# Side-chain replacements in a minibinder against a DUF6922 domain-containing protein

The target is a DUF6922 domain-containing protein from Bacteroidota.

Target sequence: MNTPKPHITDLSSHIFWDTDINSLDFESDAKLITHRVLEYGVLSDWQLIKKFYGLPKIKEIAVSLRTLDDVTLAFLCTIFHLQKTDFRCYRLRQSTGNSWTY

Starting binder sequence: NEEELEELIAEFKKAMKALLEIVKKEKISPEEREKIKEKALFLVQIFSEKNGYYLSEDEIKEIVDKILDSEEN

Co-folded model of the target and the binder:
Amino acid sequence: MNTPKPHITDLSSHIFWDTDINSLDFESDAKLITHRVLEYGVLSDWQLIKKFYGLPKIKEIAVSLRTLDDVTLAFLCTIFHLQKTDFRCYRLRQSTGNSWTY
Amino acid sequence: NEEELEELIAEFKKAMKALLEIVKKEKISPEEREKIKEKALFLVQIFSEKNGYYLSEDEIKEIVDKILDSEEN
Repeated sequence: MNTPKPHITDLSSHIFWDTDINSLDFESDAKLITHRVLEYGVLSDWQLIKKFYGLPKIKEIAVSLRTLDDVTLAFLCTIFHLQKTDFRCYRLRQSTGNSWTY
Repeated sequence: NEEELEELIAEFKKAMKALLEIVKKEKISPEEREKIKEKALFLVQIFSEKNGYYLSEDEIKEIVDKILDSEEN
């Protein structure tokens, strides 16, 4: 029984400006794909990863990402009912700033 | 139906309030404003689907535009 999978080329190519999109795999590259869609994706990109990964997996990935800009972070806090301190990127930002001052 | 749709819009406006307050602050770059618009589109889709409404991309854009215009006034 085969379930149709989205093709990687169904995603907007502009969010993978530094990567060969044909080398990406939806399963093994889920973290990269989700990161780029959350930061730079358009509505159709969001619809695709939401359908394929589901919101629980997107939430798990999102809190583990090392970088997110302030707008994206605020959005994710809103939809998942989380605090900024639940996100690795926020904690690293505070720690990295202190480390960099050495 | 119509009453449920109004409740969806009200809940969406509450969720958007934090993002819209960022838009209303002075010195927001055009790039930041555009990112907020994209996230508003995602919110509309999430809330509409949770309530059983499957809107087209154009309908989602229209809703977001109406809400952002009302906040401008």

All structures and effects described here are computed, not measured by experiment.

## Trial 1: K35H

Lys35, in the binder's second helix, forms salt bridges with target Glu39 and Asp69 and rests against Asp69 and Val71. K35H probably impairs binding, so the starting design remains the incumbent. The variant has no reliable pose. Histidine is shorter than lysine and mostly neutral, and likely cannot sustain the charge pairing.

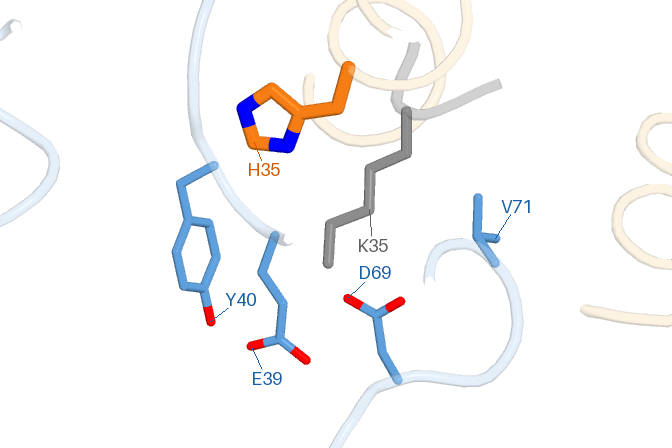
K35H with the old side chain in gray, the new one in orange, and target Glu39, Tyr40, Asp69 and Val71 in blue. In every panel, a dashed line is a polar contact in that particular model; the text goes by what most predictions agree on, which may be fewer bonds.

## Trial 2: K35W

Tryptophan takes the place of the same lysine, the partner of target Glu39 and Asp69. K35W may render the binder less potent than the incumbent at binding the target, and is dropped. Its placement is uncertain, but added nonpolar surface apparently does not make up for the lost positive charge.

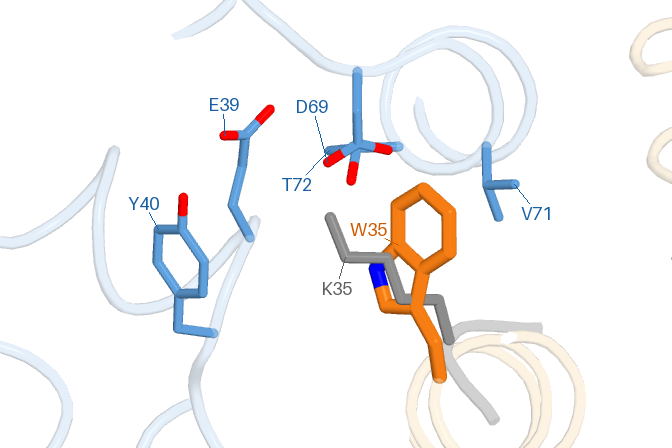
K35W beside target Glu39, Tyr40, Asp69, Val71 and Thr72.

## Trial 3: K39G

Binder Lys39, one helical turn along, hydrogen-bonds to the backbone of target Leu38 and lies against Thr72 and Phe75. The K39G variant is predicted to leave the binder far less able to bind, and is rejected. No dependable complex emerges. Glycine removes the side chain's packing surface and may also destabilize the helix.

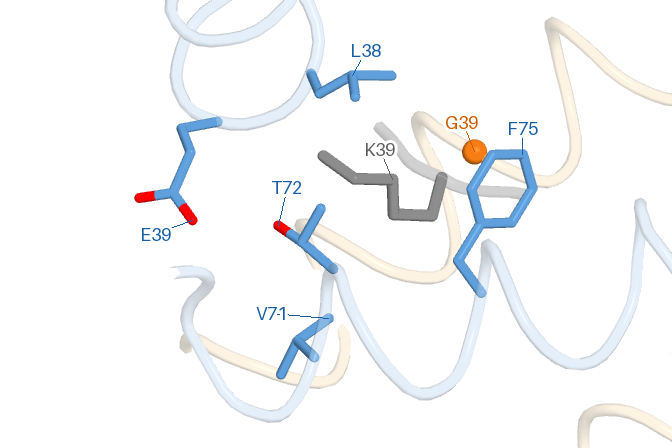
K39G with target Leu38, Glu39, Val71, Thr72 and Phe75.

## Trial 4: Q45R

Gln45, also in the binder's second helix, contacts target Leu43 and Gln47 and hydrogen-bonds to Trp46. Incorporating Q45R is expected to reduce affinity sharply, and the incumbent stands. The new contacts cannot be assigned with confidence. A long, positive arginine may crowd the site or be repelled by nearby target Lys50.

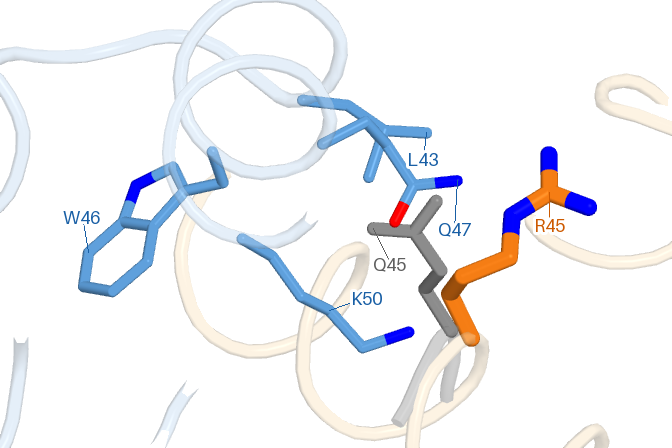
Q45R with target Leu43, Trp46, Gln47 and Lys50.

## Trial 5: I60W

Ile60, in the binder's third helix, leans on target Leu43. The computed binding call for I60W is a loss, so isoleucine stays. The variant has no well-defined pose; the indole ring may be too large for the space beside that leucine.

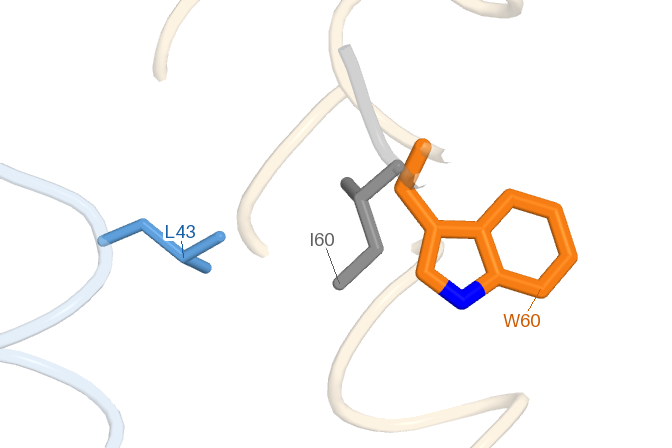
I60W laid onto the earlier design's pose, next to target Leu43.

## Trial 6: K39L

Leucine replaces binder Lys39, which engages the target's Leu38 backbone, Thr72 and Phe75. K39L is predicted to make little difference to binding and is not adopted.

Leu39 lacks the hydrogen bond but packs against target Trp46 and Phe75, and the pose shifts. The backbone of binder Ile22 gains a hydrogen bond to target Lys84. Binder Lys35 gains one to Thr72 but loses its salt bridge with Glu39 and its packing against Asp69, while binder Phe42 trades target Val42 for Lys50. Taken with the glycine result, this suggests that position 39 needs a substantial side chain more than a charge.

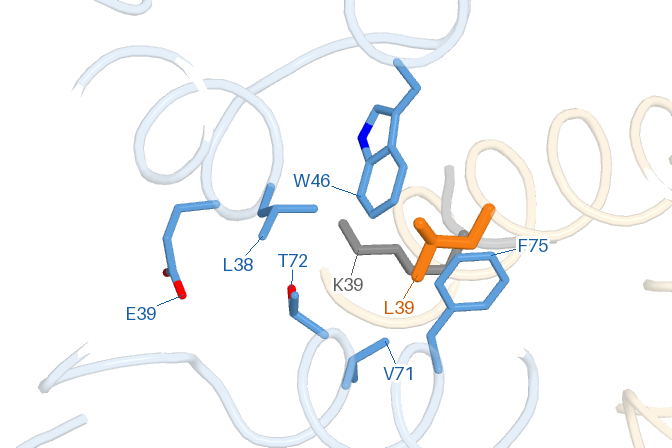
K39L among target Leu38, Glu39, Trp46, Val71, Thr72 and Phe75.

## Trial 7: E32Y

Glu32, in the binder's second helix, only grazes target Val71. In the prediction, E32Y renders the binder less potent than the incumbent, which is retained. The variant is not placed reliably, and so faint an original contact does not explain the loss.

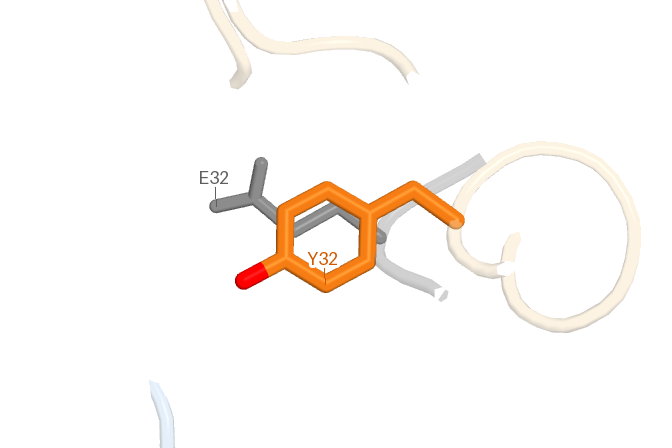
E32Y, with no target residue close enough to be drawn.

## Trial 8: E49Q

Glu49, in the binder's second helix, forms a salt bridge with target Lys50. The E49Q variant is expected to be less able to bind and is set aside. Its pose is uncertain. Glutamine keeps roughly the shape of glutamate, which points to the missing negative charge as the cause.

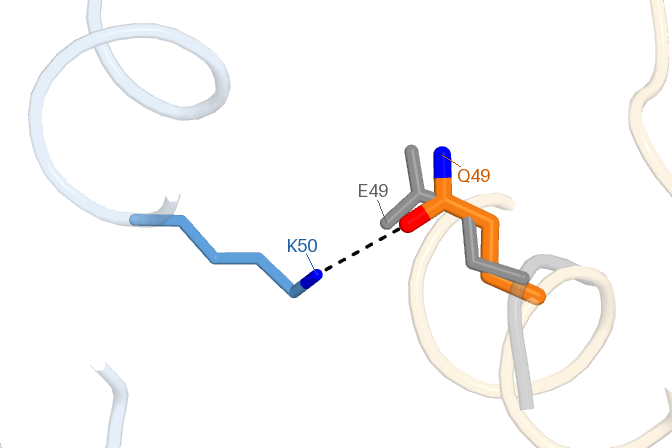
E49Q beside target Lys50.

## Trial 9: A15K

Ala15, in the binder's first helix, makes marginal contact with target Thr78. Incorporating A15K is predicted to reduce affinity, so alanine is kept. No trustworthy pose is obtained. The interface edge may lack room here for a long, charged side chain.

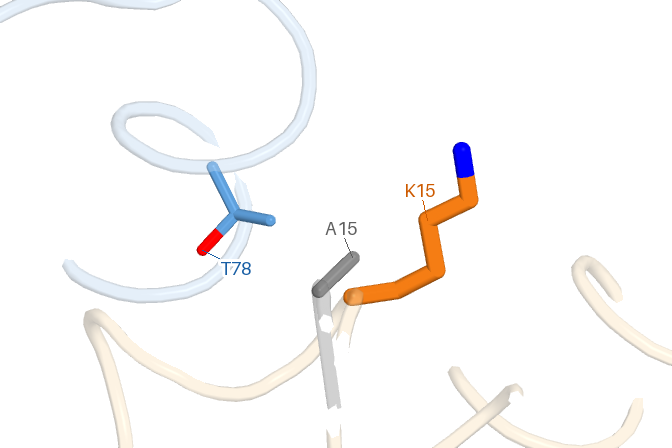
A15K beside target Thr78.

## Trial 10: L19K

Leu19, a turn further along the binder's first helix, brushes target Val71, Ala74 and Phe75. The modelled binding call for L19K is a large loss, and the incumbent is unchanged. The variant cannot be positioned confidently. Lysine would bring a charge to a nonpolar patch, probably shedding water without finding a compensating partner.

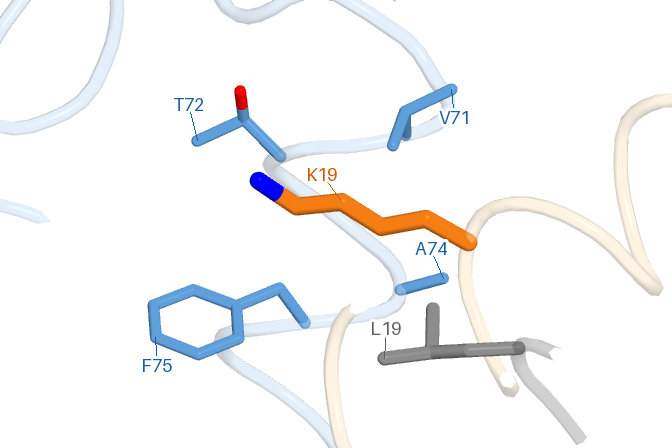
L19K with target Val71, Thr72, Ala74 and Phe75.

## Trial 11: K35I

Isoleucine replaces binder Lys35, which pairs with target Glu39 and Asp69 and touches Val71. K35I probably weakens binding and is discarded. Again there is no reliable pose. Histidine, tryptophan and isoleucine differ widely in shape yet all fall short, suggesting that the position depends on lysine's charge and flexible reach.

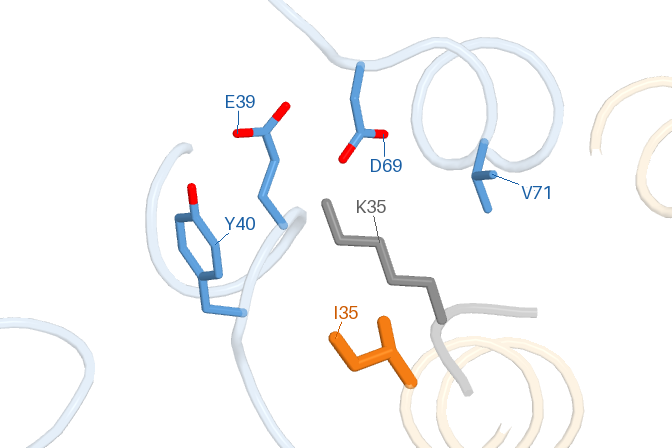
K35I beside target Glu39, Tyr40, Asp69 and Val71.

## Trial 12: L19F

Phenylalanine replaces binder Leu19, which lightly touches target Val71, Ala74 and Phe75. L19F is predicted to render the binder more potent, and this variant becomes the incumbent. Phe19 packs against those residues and also reaches target Thr78. The larger ring appears to fill space that leucine leaves open, with nonpolar chemistry that suits the patch as lysine's does not.

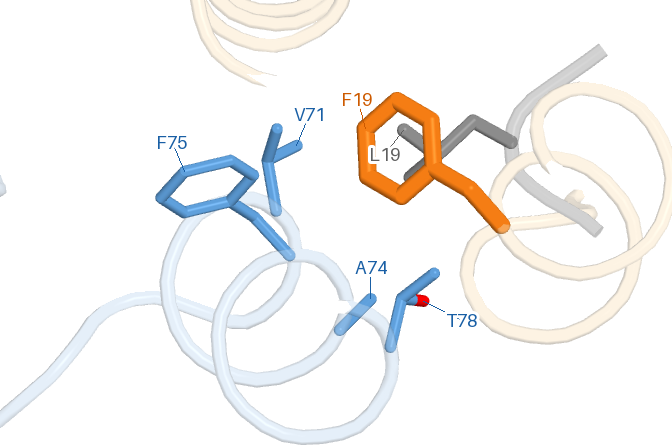
L19F with target Val71, Ala74, Phe75 and Thr78.

## Trial 13: I46T

Ile46, in the binder's second helix, packs against target Trp46 and Ile79. The I46T variant is expected to be better able to bind than the incumbent, and is carried forward together with L19F.

Thr46 retains the contact with Ile79 and hydrogen-bonds to target Trp46. Elsewhere, binder Lys39 gains packing against target Val71, and binder Lys50 forms a hydrogen bond to the backbone of target Ile79. Threonine keeps a branched shape while supplying a hydroxyl, and its smaller size may let the helix seat more closely.

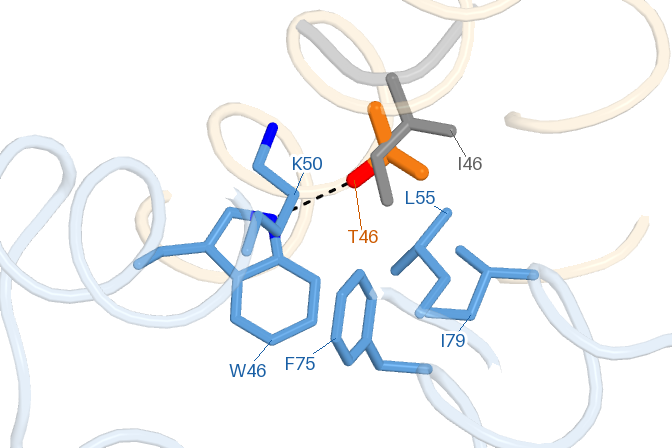
I46T among target Trp46, Lys50, Leu55, Phe75 and Ile79.

## Trial 14: Q45D

In the incumbent, binder Gln45 contacts target Leu43 and Gln47 and now hydrogen-bonds to target Lys50. Incorporating Q45D is predicted to leave affinity about the same, so glutamine stays. Asp45 preserves the packing, hydrogen-bonds to Gln47 and forms a salt bridge with Lys50. The cost of desolvating a carboxylate may cancel that gain. The site seems to accept a neutral amide or an acid much more readily than arginine.

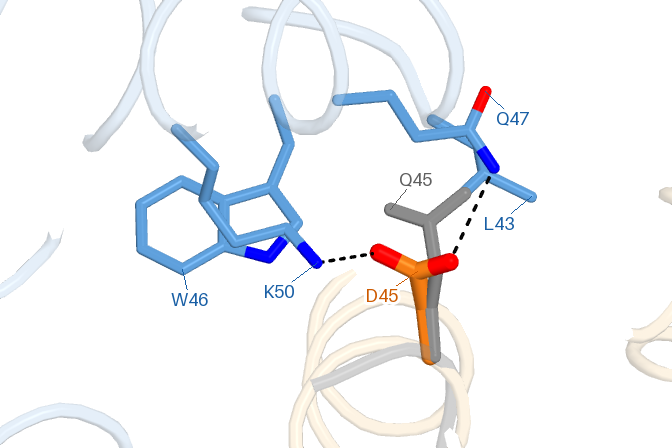
Q45D with target Leu43, Trp46, Gln47 and Lys50.

## Trial 15: I9M

Ile9, in the binder's first helix, has no persistent contact with the target. The computed binding call for I9M is a gain, and the replacement joins L19F and I46T in the incumbent. Met9 has no lasting target contact either, so the contacts do not explain the result. An indirect effect through the binder's own packing is possible.

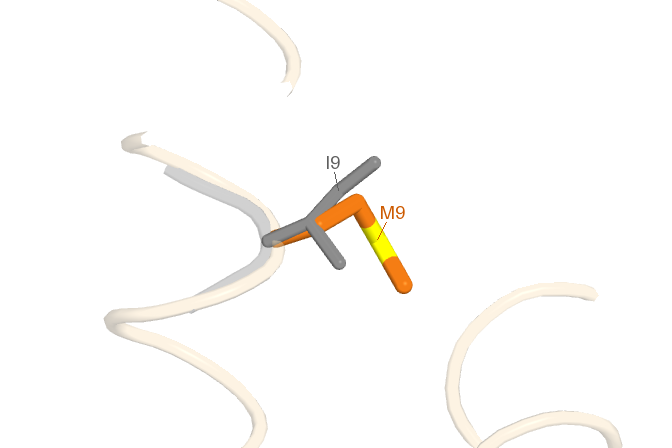
I9M, with no target residue near enough to be shown.

## Trial 16: E49D

Binder Glu49 pairs with target Lys50 and, in the incumbent, also hydrogen-bonds to target Gln47. E49D probably makes little difference to binding and is not taken up. The shorter Asp49 keeps the salt bridge but loses the hydrogen bond. Alongside E49Q, this suggests that charge matters more than length here.

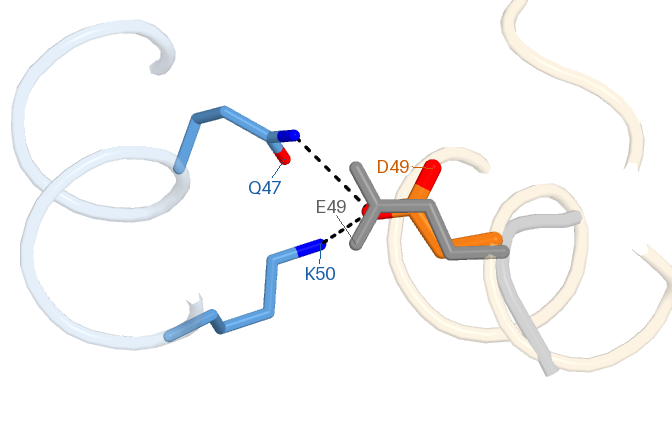
E49D beside target Gln47 and Lys50.

## The resulting design

The best design carries I9M, L19F and I46T. It is predicted to bind far better than the starting design, with a confidently modelled interface.

Final binder sequence: NEEELEELMAEFKKAMKAFLEIVKKEKISPEEREKIKEKALFLVQTFSEKNGYYLSEDEIKEIVDKILDSEEN

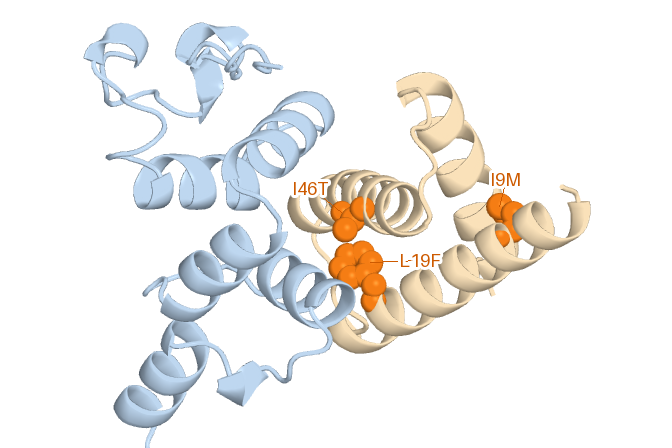
The whole final complex, with the target in pale blue, the binder in pale orange and the side chains that differ from the start as orange spheres.

## What the target wants from a binder

The predictions favor a nonpolar center flanked by complementary charges, presented mostly by the binder's second helix. An aromatic ring at binder position 19 covers target Val71, Ala74, Phe75 and Thr78. Binder Phe42 lies against target Gly41, Val42, Leu43, Trp46 and Phe75, and binder Leu43 against Phe75 and Thr78, although neither position was varied. Binder position 39 needs a sizeable side chain, with lysine and leucine about equal. At position 46, threonine is preferred to isoleucine, offering target Trp46 a hydrogen bond while still touching Ile79.

On one flank, the predictions favor lysine at binder position 35, facing target Glu39 and Asp69. On the other, target Lys50 is best met by either acid at position 49 and by glutamine or aspartate at 45. Methionine at 9 is favored for reasons the interface does not reveal.

The replacements predicted to cost most are glycine at binder position 39, lysine at 19 and arginine at 45. The predictions also argue against removing the charge at 35 or 49, and against lysine at 15, tyrosine at 32 and tryptophan at 60.